User: The target is 4a-hydroxytetrahydrobiopterin dehydratase from Betaproteobacteria.

Target sequence: MAEFSGEWSVQKRPPRLARRYEFASYGATRGFLDDLAALSEQLGCYPDLNFARTHVNVSLGMNGEEPGTMERDFAMAADAIATRHAS

Starting minibinder: GIYIIRIVFKGNFLSIYLNDKKFVEIPKELFPELDSIFEASTKEDAISKLKEFLKENKGISLEDLEN

A model of the two together, with the target as the first chain:
């Protein structure tokens, strides 16, 4: 069962899983981005990223109209990373 | 006015946008050199740091800066 945040959006055409994260500082944003890059290498999953000084939009392609195991694992881990940088 | 610098990572490249206009595309590994741009307190400082960065990275055109 998916345990990633309800703030992730499931898009259907094209099929993508996406979320926006906001941070209090660039230091937090950069730390999130560094940890997200490490997660990508660990899982072999490379989202599209669109970010500025204090926010990051993360977008994953999906093979079907629902998130698969890889997309769920990435989204759950990304949420945990964001929590570590929230303060 | 207000300025917003955005970065888009896709594949091995990143694109830099200023107020939603695409400014330049560079190799992704150069991202750490852009940190000072996000630390700038004014638009003039951010643009000055970006110009310095482009000068130091000799393959990047300056002709599309702001126009």
């Amino acid at each position: 069962m998916a345990e990633f945040s309800g703030e992730w959006s499931v898009q259907k055409r094209p099929p993508r899983l996406a979320r926006r994260y906001e941070f209090a500082s660039y230091g937090a944003t950069r730390g999130f981005l560094d940890d997200l890059a490490a997660l990508s290498e660990q899982l072999g999953c490379y989202p599209d990223l669109n970010f500025a000084r204090t926010h990051v939009n993360v977008s994953l392609g999906m093979n079907g109209e629902e998130p698969g195991t890889m997309e769920r694992d990435f989204a759950m881990a990304a949420d945990a990373i964001a929590t570590r940088h929230a303060s | 006015g207000i300025y917003i610098i955005r970065i888009v990572f896709k594949g091995n490249f990143l694109s830099i946008y200023l107020n939603d206009k695409k400014f330049v595309e560079i190799p992704k590994e150069l991202f750490p050199e852009l940190d000072s741009i996000f630390e700038a307190s004014t638009k003039e400082d951010a643009i000055s740091k970006l110009k310095e960065f482009l000068k130091e990275n000799k393959g990047i055109s300056l002709e599309d800066l702001e126009n």

Model: Every structure and binding outcome discussed here is a computational prediction, not a measurement.

User: True or false: changing the binder's Ile7 to Val and Phe9 to Val strengthens predicted binding.

Model: False; predicted binding gets far weaker. In the starting design, these first-strand residues form backbone hydrogen bonds with target Phe51 and Leu49, respectively, and their side chains cover the same hydrophobic patch. The variant has no reliable bound structure. Two smaller side chains may leave too little nonpolar contact, so the starting design remains the running best.

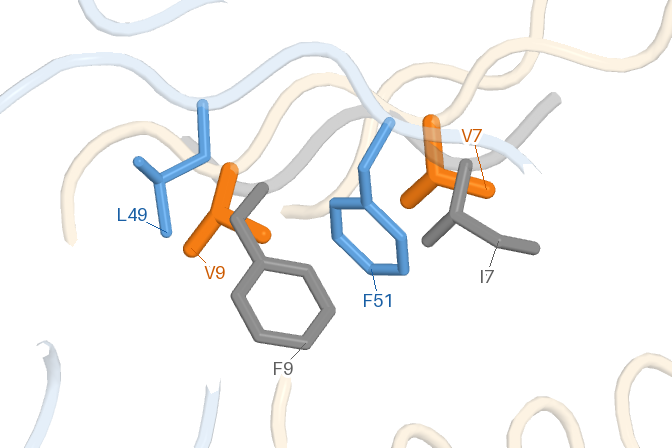
Binder Ile7 to Val and Phe9 to Val beside target Leu49 and Phe51, with old side chains gray, new ones orange and target residues blue. Each close-up shows one of several predicted models, with close polar atoms joined by dashes; the text counts only contacts that most of the models share.

User: Do Arg6 to Tyr and Phe38 to Tyr give better predicted affinity than the running best has?

Model: No, far poorer affinity. Binder Arg6 hydrogen-bonds to target Asn50, while binder Phe38, in the first helix, rests against target Tyr26, Ala52 and Arg53. With both tyrosines, the prediction finds no dependable placement, and either could be responsible.

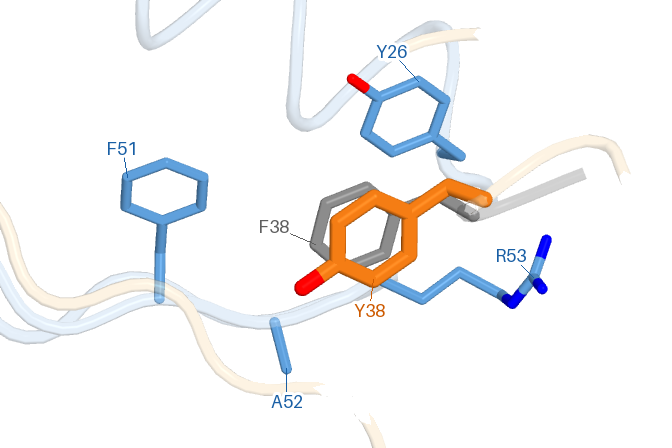
Binder Phe38 to Tyr, with target Tyr26, Phe51, Ala52 and Arg53.

User: Does the variant with Arg6 to Glu and Phe9 to Gln retain less predicted affinity?

Model: No, it holds more and becomes the running best. Binder Glu6 gives up the hydrogen bond to target Asn50 and only grazes that residue, Phe51, Ala52 and His55. Binder Gln9 keeps the backbone bond and packing with target Leu49 but no longer packs on Phe51. These contacts don't explain the gain, though they suggest that neither original side chain is essential.

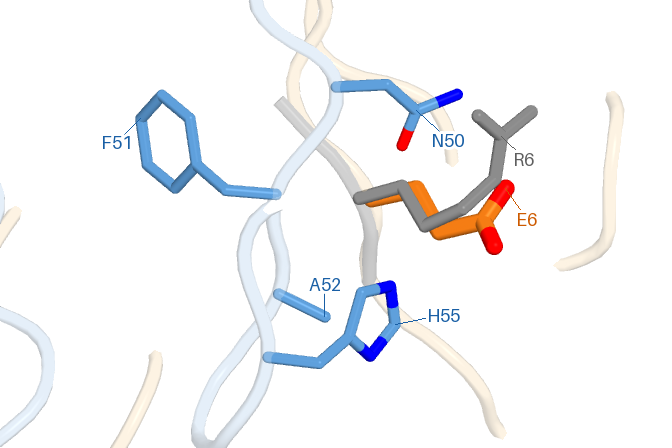
Binder Arg6 to Glu, with target Asn50, Phe51, Ala52 and His55.

User: True or false: Lys58 to Val with Leu62 to Ala strengthens predicted binding.

Model: False; predicted binding is essentially unchanged. Binder position 58, in the second helix, and position 62, in a loop, make no lasting contact with the target before or after. Neither substitution is kept.

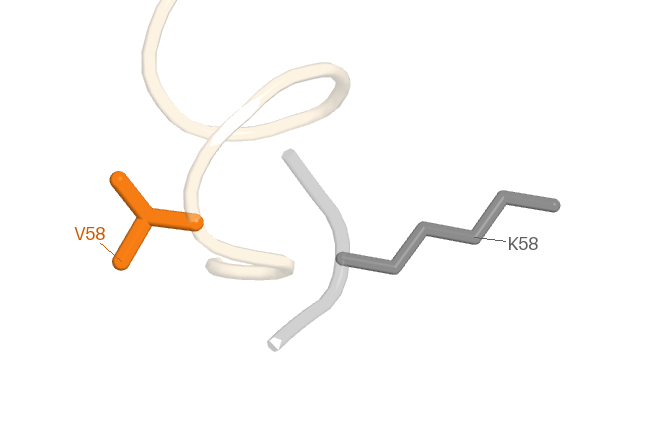
Binder Lys58 to Val, with the old binder laid onto the new pose and no target residue near enough to draw.

User: Does Val8 to Ile give better predicted affinity?

Model: No, about equal affinity. Binder Val8, in the first strand, lightly brushes target Leu49 and Asn50. The longer isoleucine packs against Asn50, but extra hydrocarbon beside a polar residue seems to earn little. Val8 stays.

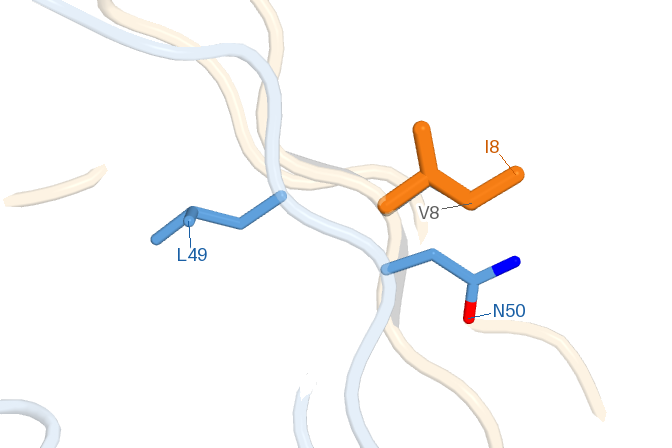
Binder Val8 to Ile, with target Leu49 and Asn50.

User: Does the variant with Val8 to Ala and Phe31 to Tyr retain less predicted affinity?

Model: No, it retains about the same. Binder Ala8 brushes the same residues as valine. In the first helix, binder Tyr31 keeps phenylalanine's packing on target Arg30 and Phe51 and also reaches Leu33. Binder Glu6 gains a hydrogen bond to target His55, and binder Glu39 meets target Tyr26. The additions bring no net benefit, and the running best stands.

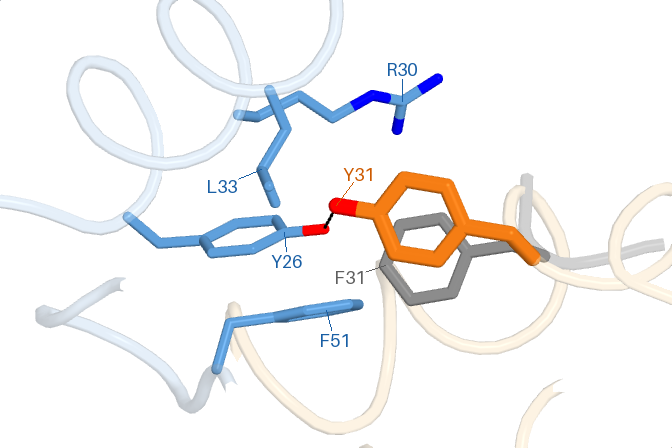
Binder Phe31 to Tyr, with target Tyr26, Arg30, Leu33 and Phe51.

User: True or false: Pro32 to Leu with Phe38 to Tyr strengthens predicted binding.

Model: False; predicted binding gets far weaker. Binder position 32, in the first helix, only skims target Arg30 with either side chain. Binder Tyr38 still packs on target Tyr26, Ala52 and Arg53, and adds a hydrogen bond to Arg53 involving the backbone. The contacts don't account for the drop. Tyr38 has now appeared in two much poorer variants, so its hydroxyl may fit badly, but each includes another substitution.

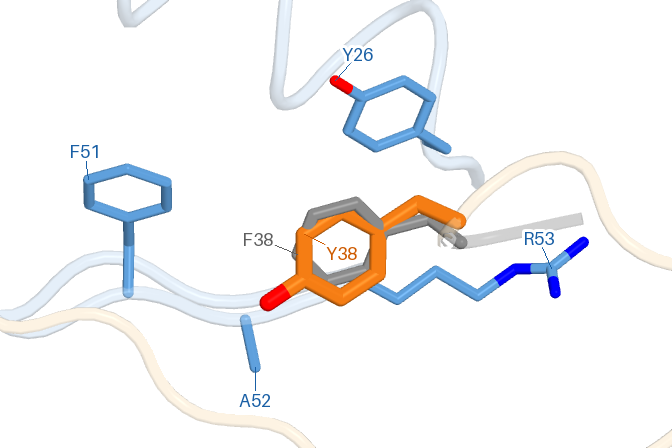
Binder Phe38 to Tyr, with target Tyr26, Phe51, Ala52 and Arg53.

User: Do Gln9 to Val and Phe31 to Asp give better predicted affinity?

Model: No, poorer affinity. Binder Val9 preserves the backbone bond and packing with target Leu49. Binder Asp31, however, loses the ring's packing on target Arg30 and Phe51, and merely grazes Arg30 despite their opposite charges. Binder Leu30 and Phe38 now pack on target Phe51, and Leu30 makes a backbone hydrogen bond to target Arg30. A short, charged side chain beside a hydrophobic patch is the likelier cause of the loss.

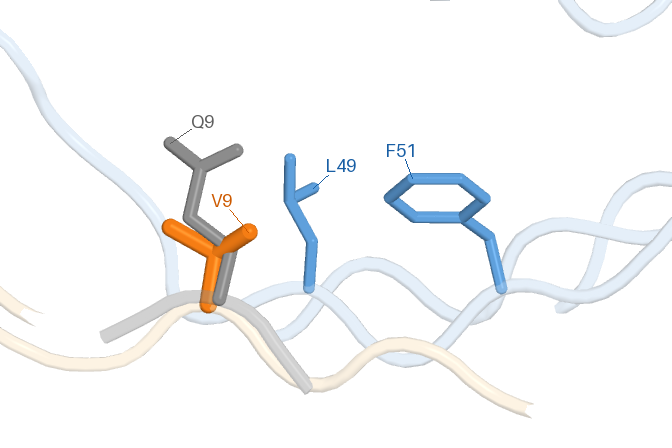
Binder Gln9 to Val, with target Leu49 and Phe51.

User: Does the variant with Ile7 to Asn and Pro32 to Leu retain less predicted affinity?

Model: Yes, it retains far less, and no convincing complex emerges. Binder Ile7 both pairs with the backbone of target Phe51 and packs on it. Asparagine is polar and less suited to strands, so it could undermine both roles. Leu32 also appears in an earlier steep decline, though, and may share the blame.

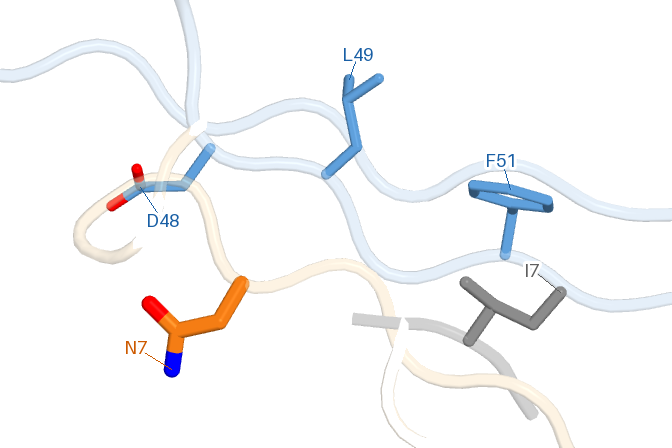
Binder Ile7 to Asn, with the variant laid onto the earlier design's pose beside target Asp48, Leu49 and Phe51.

User: True or false: Glu6 to Pro with Pro32 to Val strengthens predicted binding.

Model: False; predicted binding gets weaker. Binder Pro6 still grazes target Phe51 and Ala52 but no longer Asn50 or His55, and binder Val32 skims target Arg30 as proline does. Binder Tyr3 gains packing on target Arg53, while binder Phe38 loses it on target Ala52. Proline lacks a backbone NH and fits strands poorly, so it may distort the pairing next door.

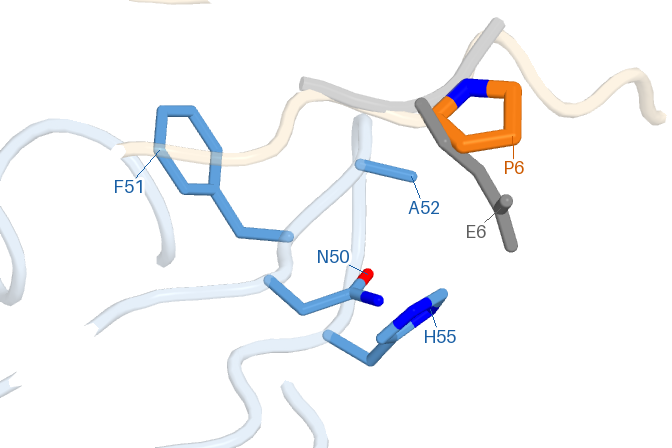
Binder Glu6 to Pro, with target Asn50, Phe51, Ala52 and His55.

User: Does Asp35 to Ile give better predicted affinity?

Model: No, far poorer affinity. From the first helix, binder Asp35 hydrogen-bonds to and packs on target Tyr26 and forms a salt bridge with target Arg30. Isoleucine can supply neither polar interaction, and the variant has no trustworthy bound arrangement. Since this is the only substitution, it points to the carboxylate as an anchor.

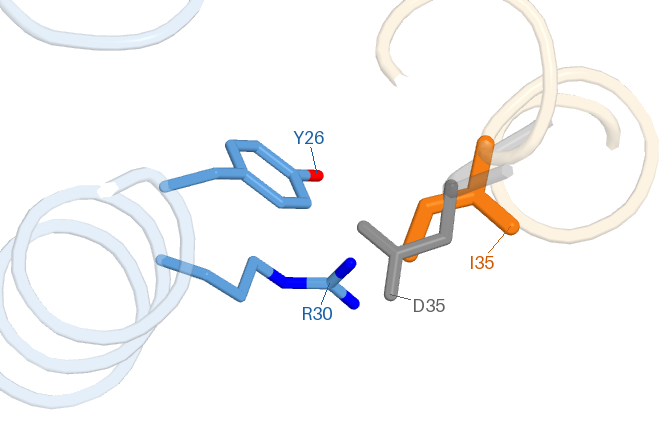
Binder Asp35 to Ile, with target Tyr26 and Arg30.

User: Does the variant with Gln9 to Arg and Phe31 to Ile retain less predicted affinity?

Model: Yes, it retains less. Binder Arg9 keeps the backbone bond and packing with target Leu49. Binder Ile31 still packs on target Arg30 but loses Phe51, while binder Glu39 gains contact with target Tyr26. The missing hydrophobic contact is a plausible cause, although the new positive charge could also matter.

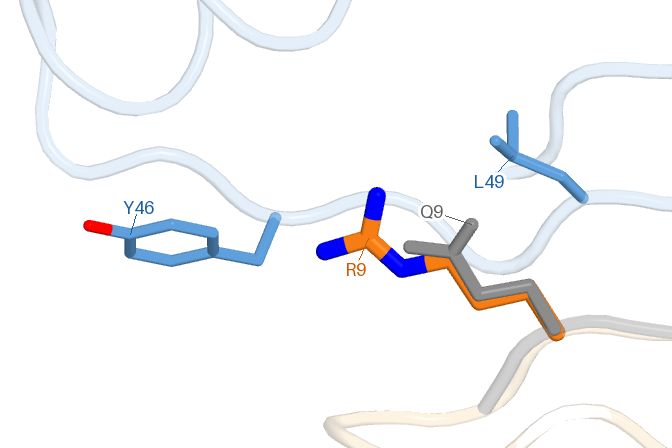
Binder Gln9 to Arg, with target Tyr46 and Leu49.

User: True or false: Asp35 to Tyr with Phe38 to Met strengthens predicted binding.

Model: False; predicted binding gets weaker. Binder Tyr35 trades aspartate's Tyr26 contacts and salt bridge for packing on target Arg30 and a hydrogen bond to target Asp34. Binder Met38 keeps phenylalanine's partners and adds a backbone hydrogen bond to target Arg53. Binder Phe31 loses its packing on target Arg30, but binder Glu39 takes over the salt bridge and packs on target Tyr26. That partial rescue may be why the decline is milder than with Ile35.

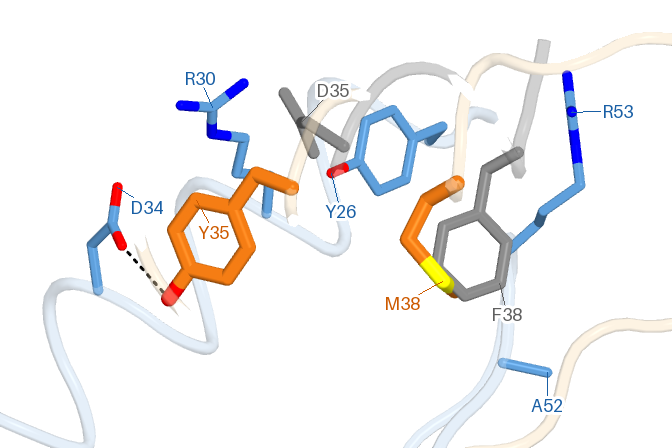
Binder Asp35 to Tyr and Phe38 to Met, with target Tyr26, Arg30, Asp34, Ala52 and Arg53.

User: Does Phe31 to Leu give better predicted affinity?

Model: Yes, better affinity, making this the running best. Binder Leu31 packs on target Arg30 and Phe51 just as phenylalanine does, and may simply fit between them more comfortably. Binder Glu39 also gains packing on target Tyr26, but that contact turns up in poorer variants too, so it is not a sufficient explanation.

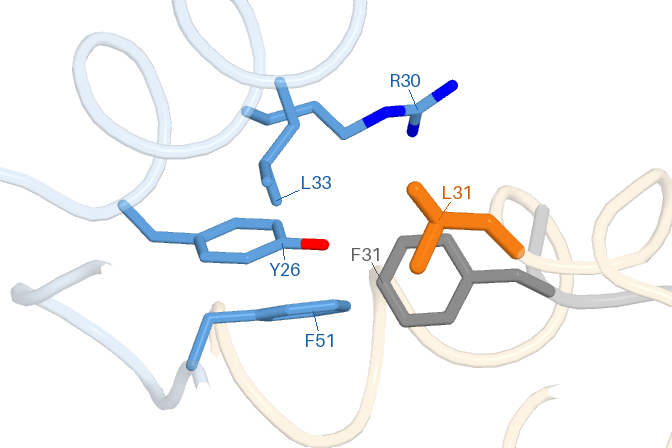
Binder Phe31 to Leu, with target Tyr26, Arg30, Leu33 and Phe51.

User: Does the Leu31 to Ile variant retain less predicted affinity?

Model: Yes, it retains less. Both binder side chains pack on target Arg30 and Phe51, so the partners don't explain the difference. Shape may: isoleucine branches next to the backbone, which suits a helix less well and puts its bulk elsewhere. Leu31 stays.

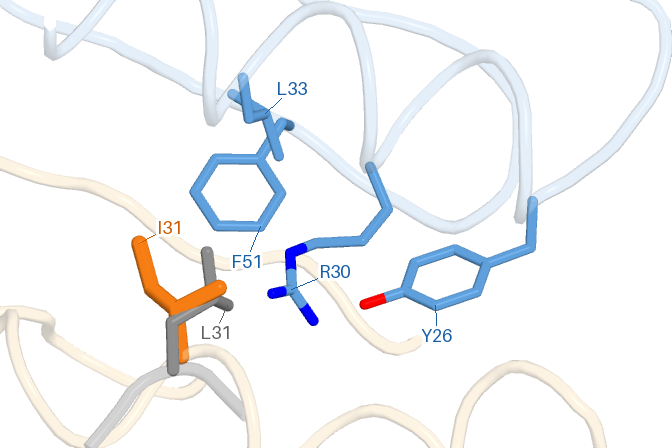
Binder Leu31 to Ile, with target Tyr26, Arg30, Leu33 and Phe51.

User: True or false: Ser41 to Lys strengthens predicted binding.

Model: False; predicted binding is essentially unchanged. Neither side chain at this binder loop position engages the target consistently, so the added charge apparently finds no partner. Ser41 stays.

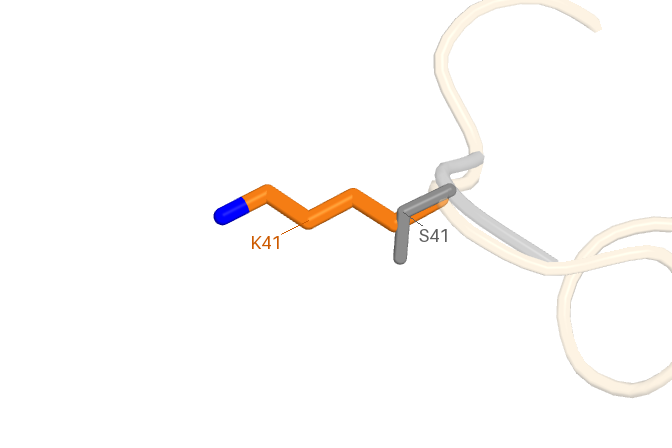
Binder Ser41 to Lys, with no target residue near enough to draw.

User: Does Ile5 to Phe give better predicted affinity?

Model: No, poorer affinity. Binder Ile5, in the first strand, just brushes target Ala52. Phenylalanine brushes Phe51 as well, and binder Pro32 now packs on target Arg30. Nothing there explains the loss, though the bulkier ring might disturb the binder's own packing.

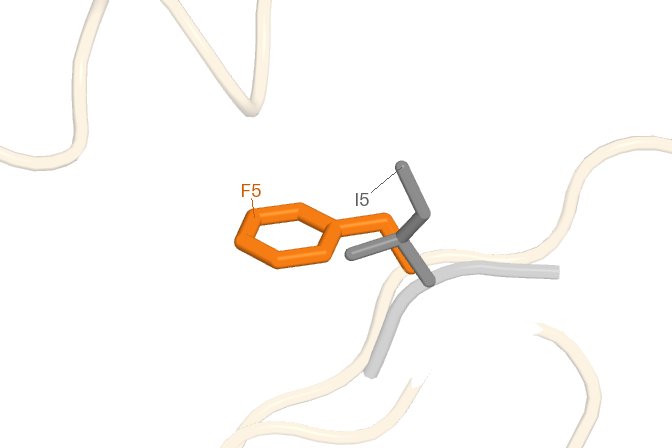
Binder Ile5 to Phe, with no target residue near enough to draw.

User: Does the variant with Leu18 to Phe and Phe23 to Val retain less predicted affinity?

Model: No, it holds more and becomes the running best. These positions, in the binder's second and third strands, have no stable contact with the target before or after, so the effect is presumably indirect. Enlarging one side chain while shrinking the other may repack the binder behind its binding surface. Neither substitution can be credited alone.

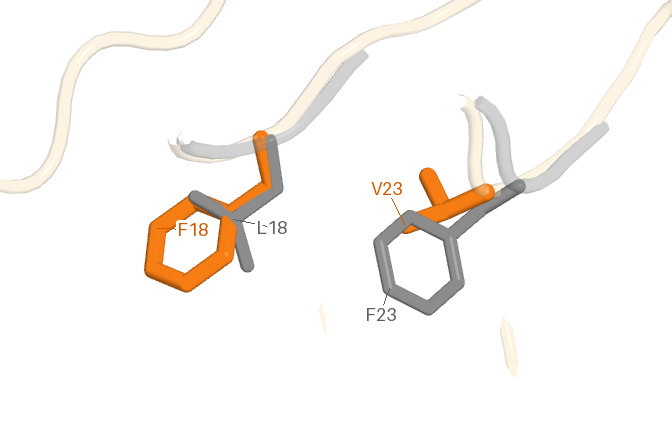
Binder Leu18 to Phe and Phe23 to Val, with no target residue near enough to draw.

User: True or false: Pro32 to Ser strengthens predicted binding.

Model: False; predicted binding is essentially unchanged. Binder Ser32 skims target Arg30 as proline does, which suggests that the rigid ring is dispensable. The substitution is not kept.

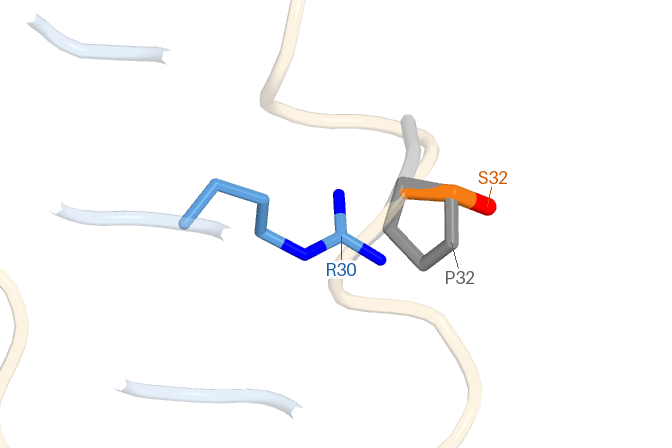
Binder Pro32 to Ser, with target Arg30.

User: Which design is best overall?

Model: The one carrying Arg6 to Glu, Phe9 to Gln, Leu18 to Phe, Phe23 to Val and Phe31 to Leu. It is predicted to bind far better than the starting design, with a confidently modelled interface.

Final sequence: GIYIIEIVQKGNFLSIYFNDKKVVEIPKELLPELDSIFEASTKEDAISKLKEFLKENKGISLEDLEN

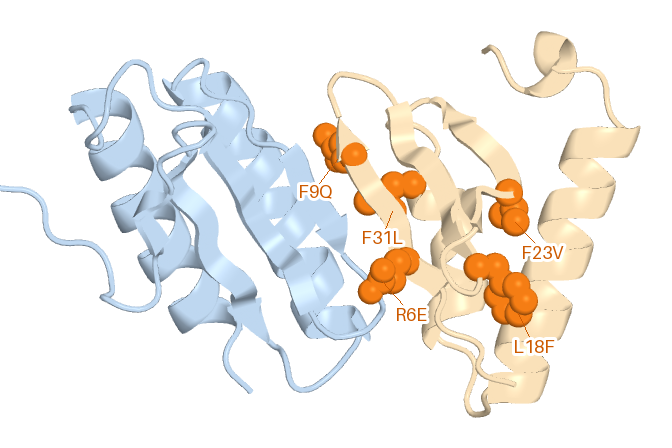
The whole final complex, with the target pale blue, the binder pale orange and side chains that differ from the start as orange spheres.

User: What does this target want from a binder?

Model: The predictions favor a strand paired with the target's strand, and a helix alongside it. In the strand, binder positions 7 and 9 make backbone hydrogen bonds to target Phe51 and Leu49, and binder Lys10 packs on target Asp48. Position 7 appears to need a substantial hydrophobic side chain such as isoleucine, though it is never changed alone. Position 9 keeps its backbone bond with phenylalanine, glutamine, valine or arginine, and the best design pairs Gln9 with Glu6.

In the binder's helix, the predictions favor leucine at 31 against target Arg30 and Phe51, aspartate at 35 to bridge target Tyr26 and Arg30, and phenylalanine at 38 against target Tyr26, Ala52 and Arg53. Binder Glu39 adds packing on target Tyr26. Away from the interface, binder Phe18 and Val23 are favored together.

In the binder, the predictions argue against isoleucine at 31 or 35 and phenylalanine at 5. On the less certain evidence of paired substitutions, they also disfavor valine or asparagine at 7, proline at 6, aspartate at 31, leucine at 32 and tyrosine at 35 or 38.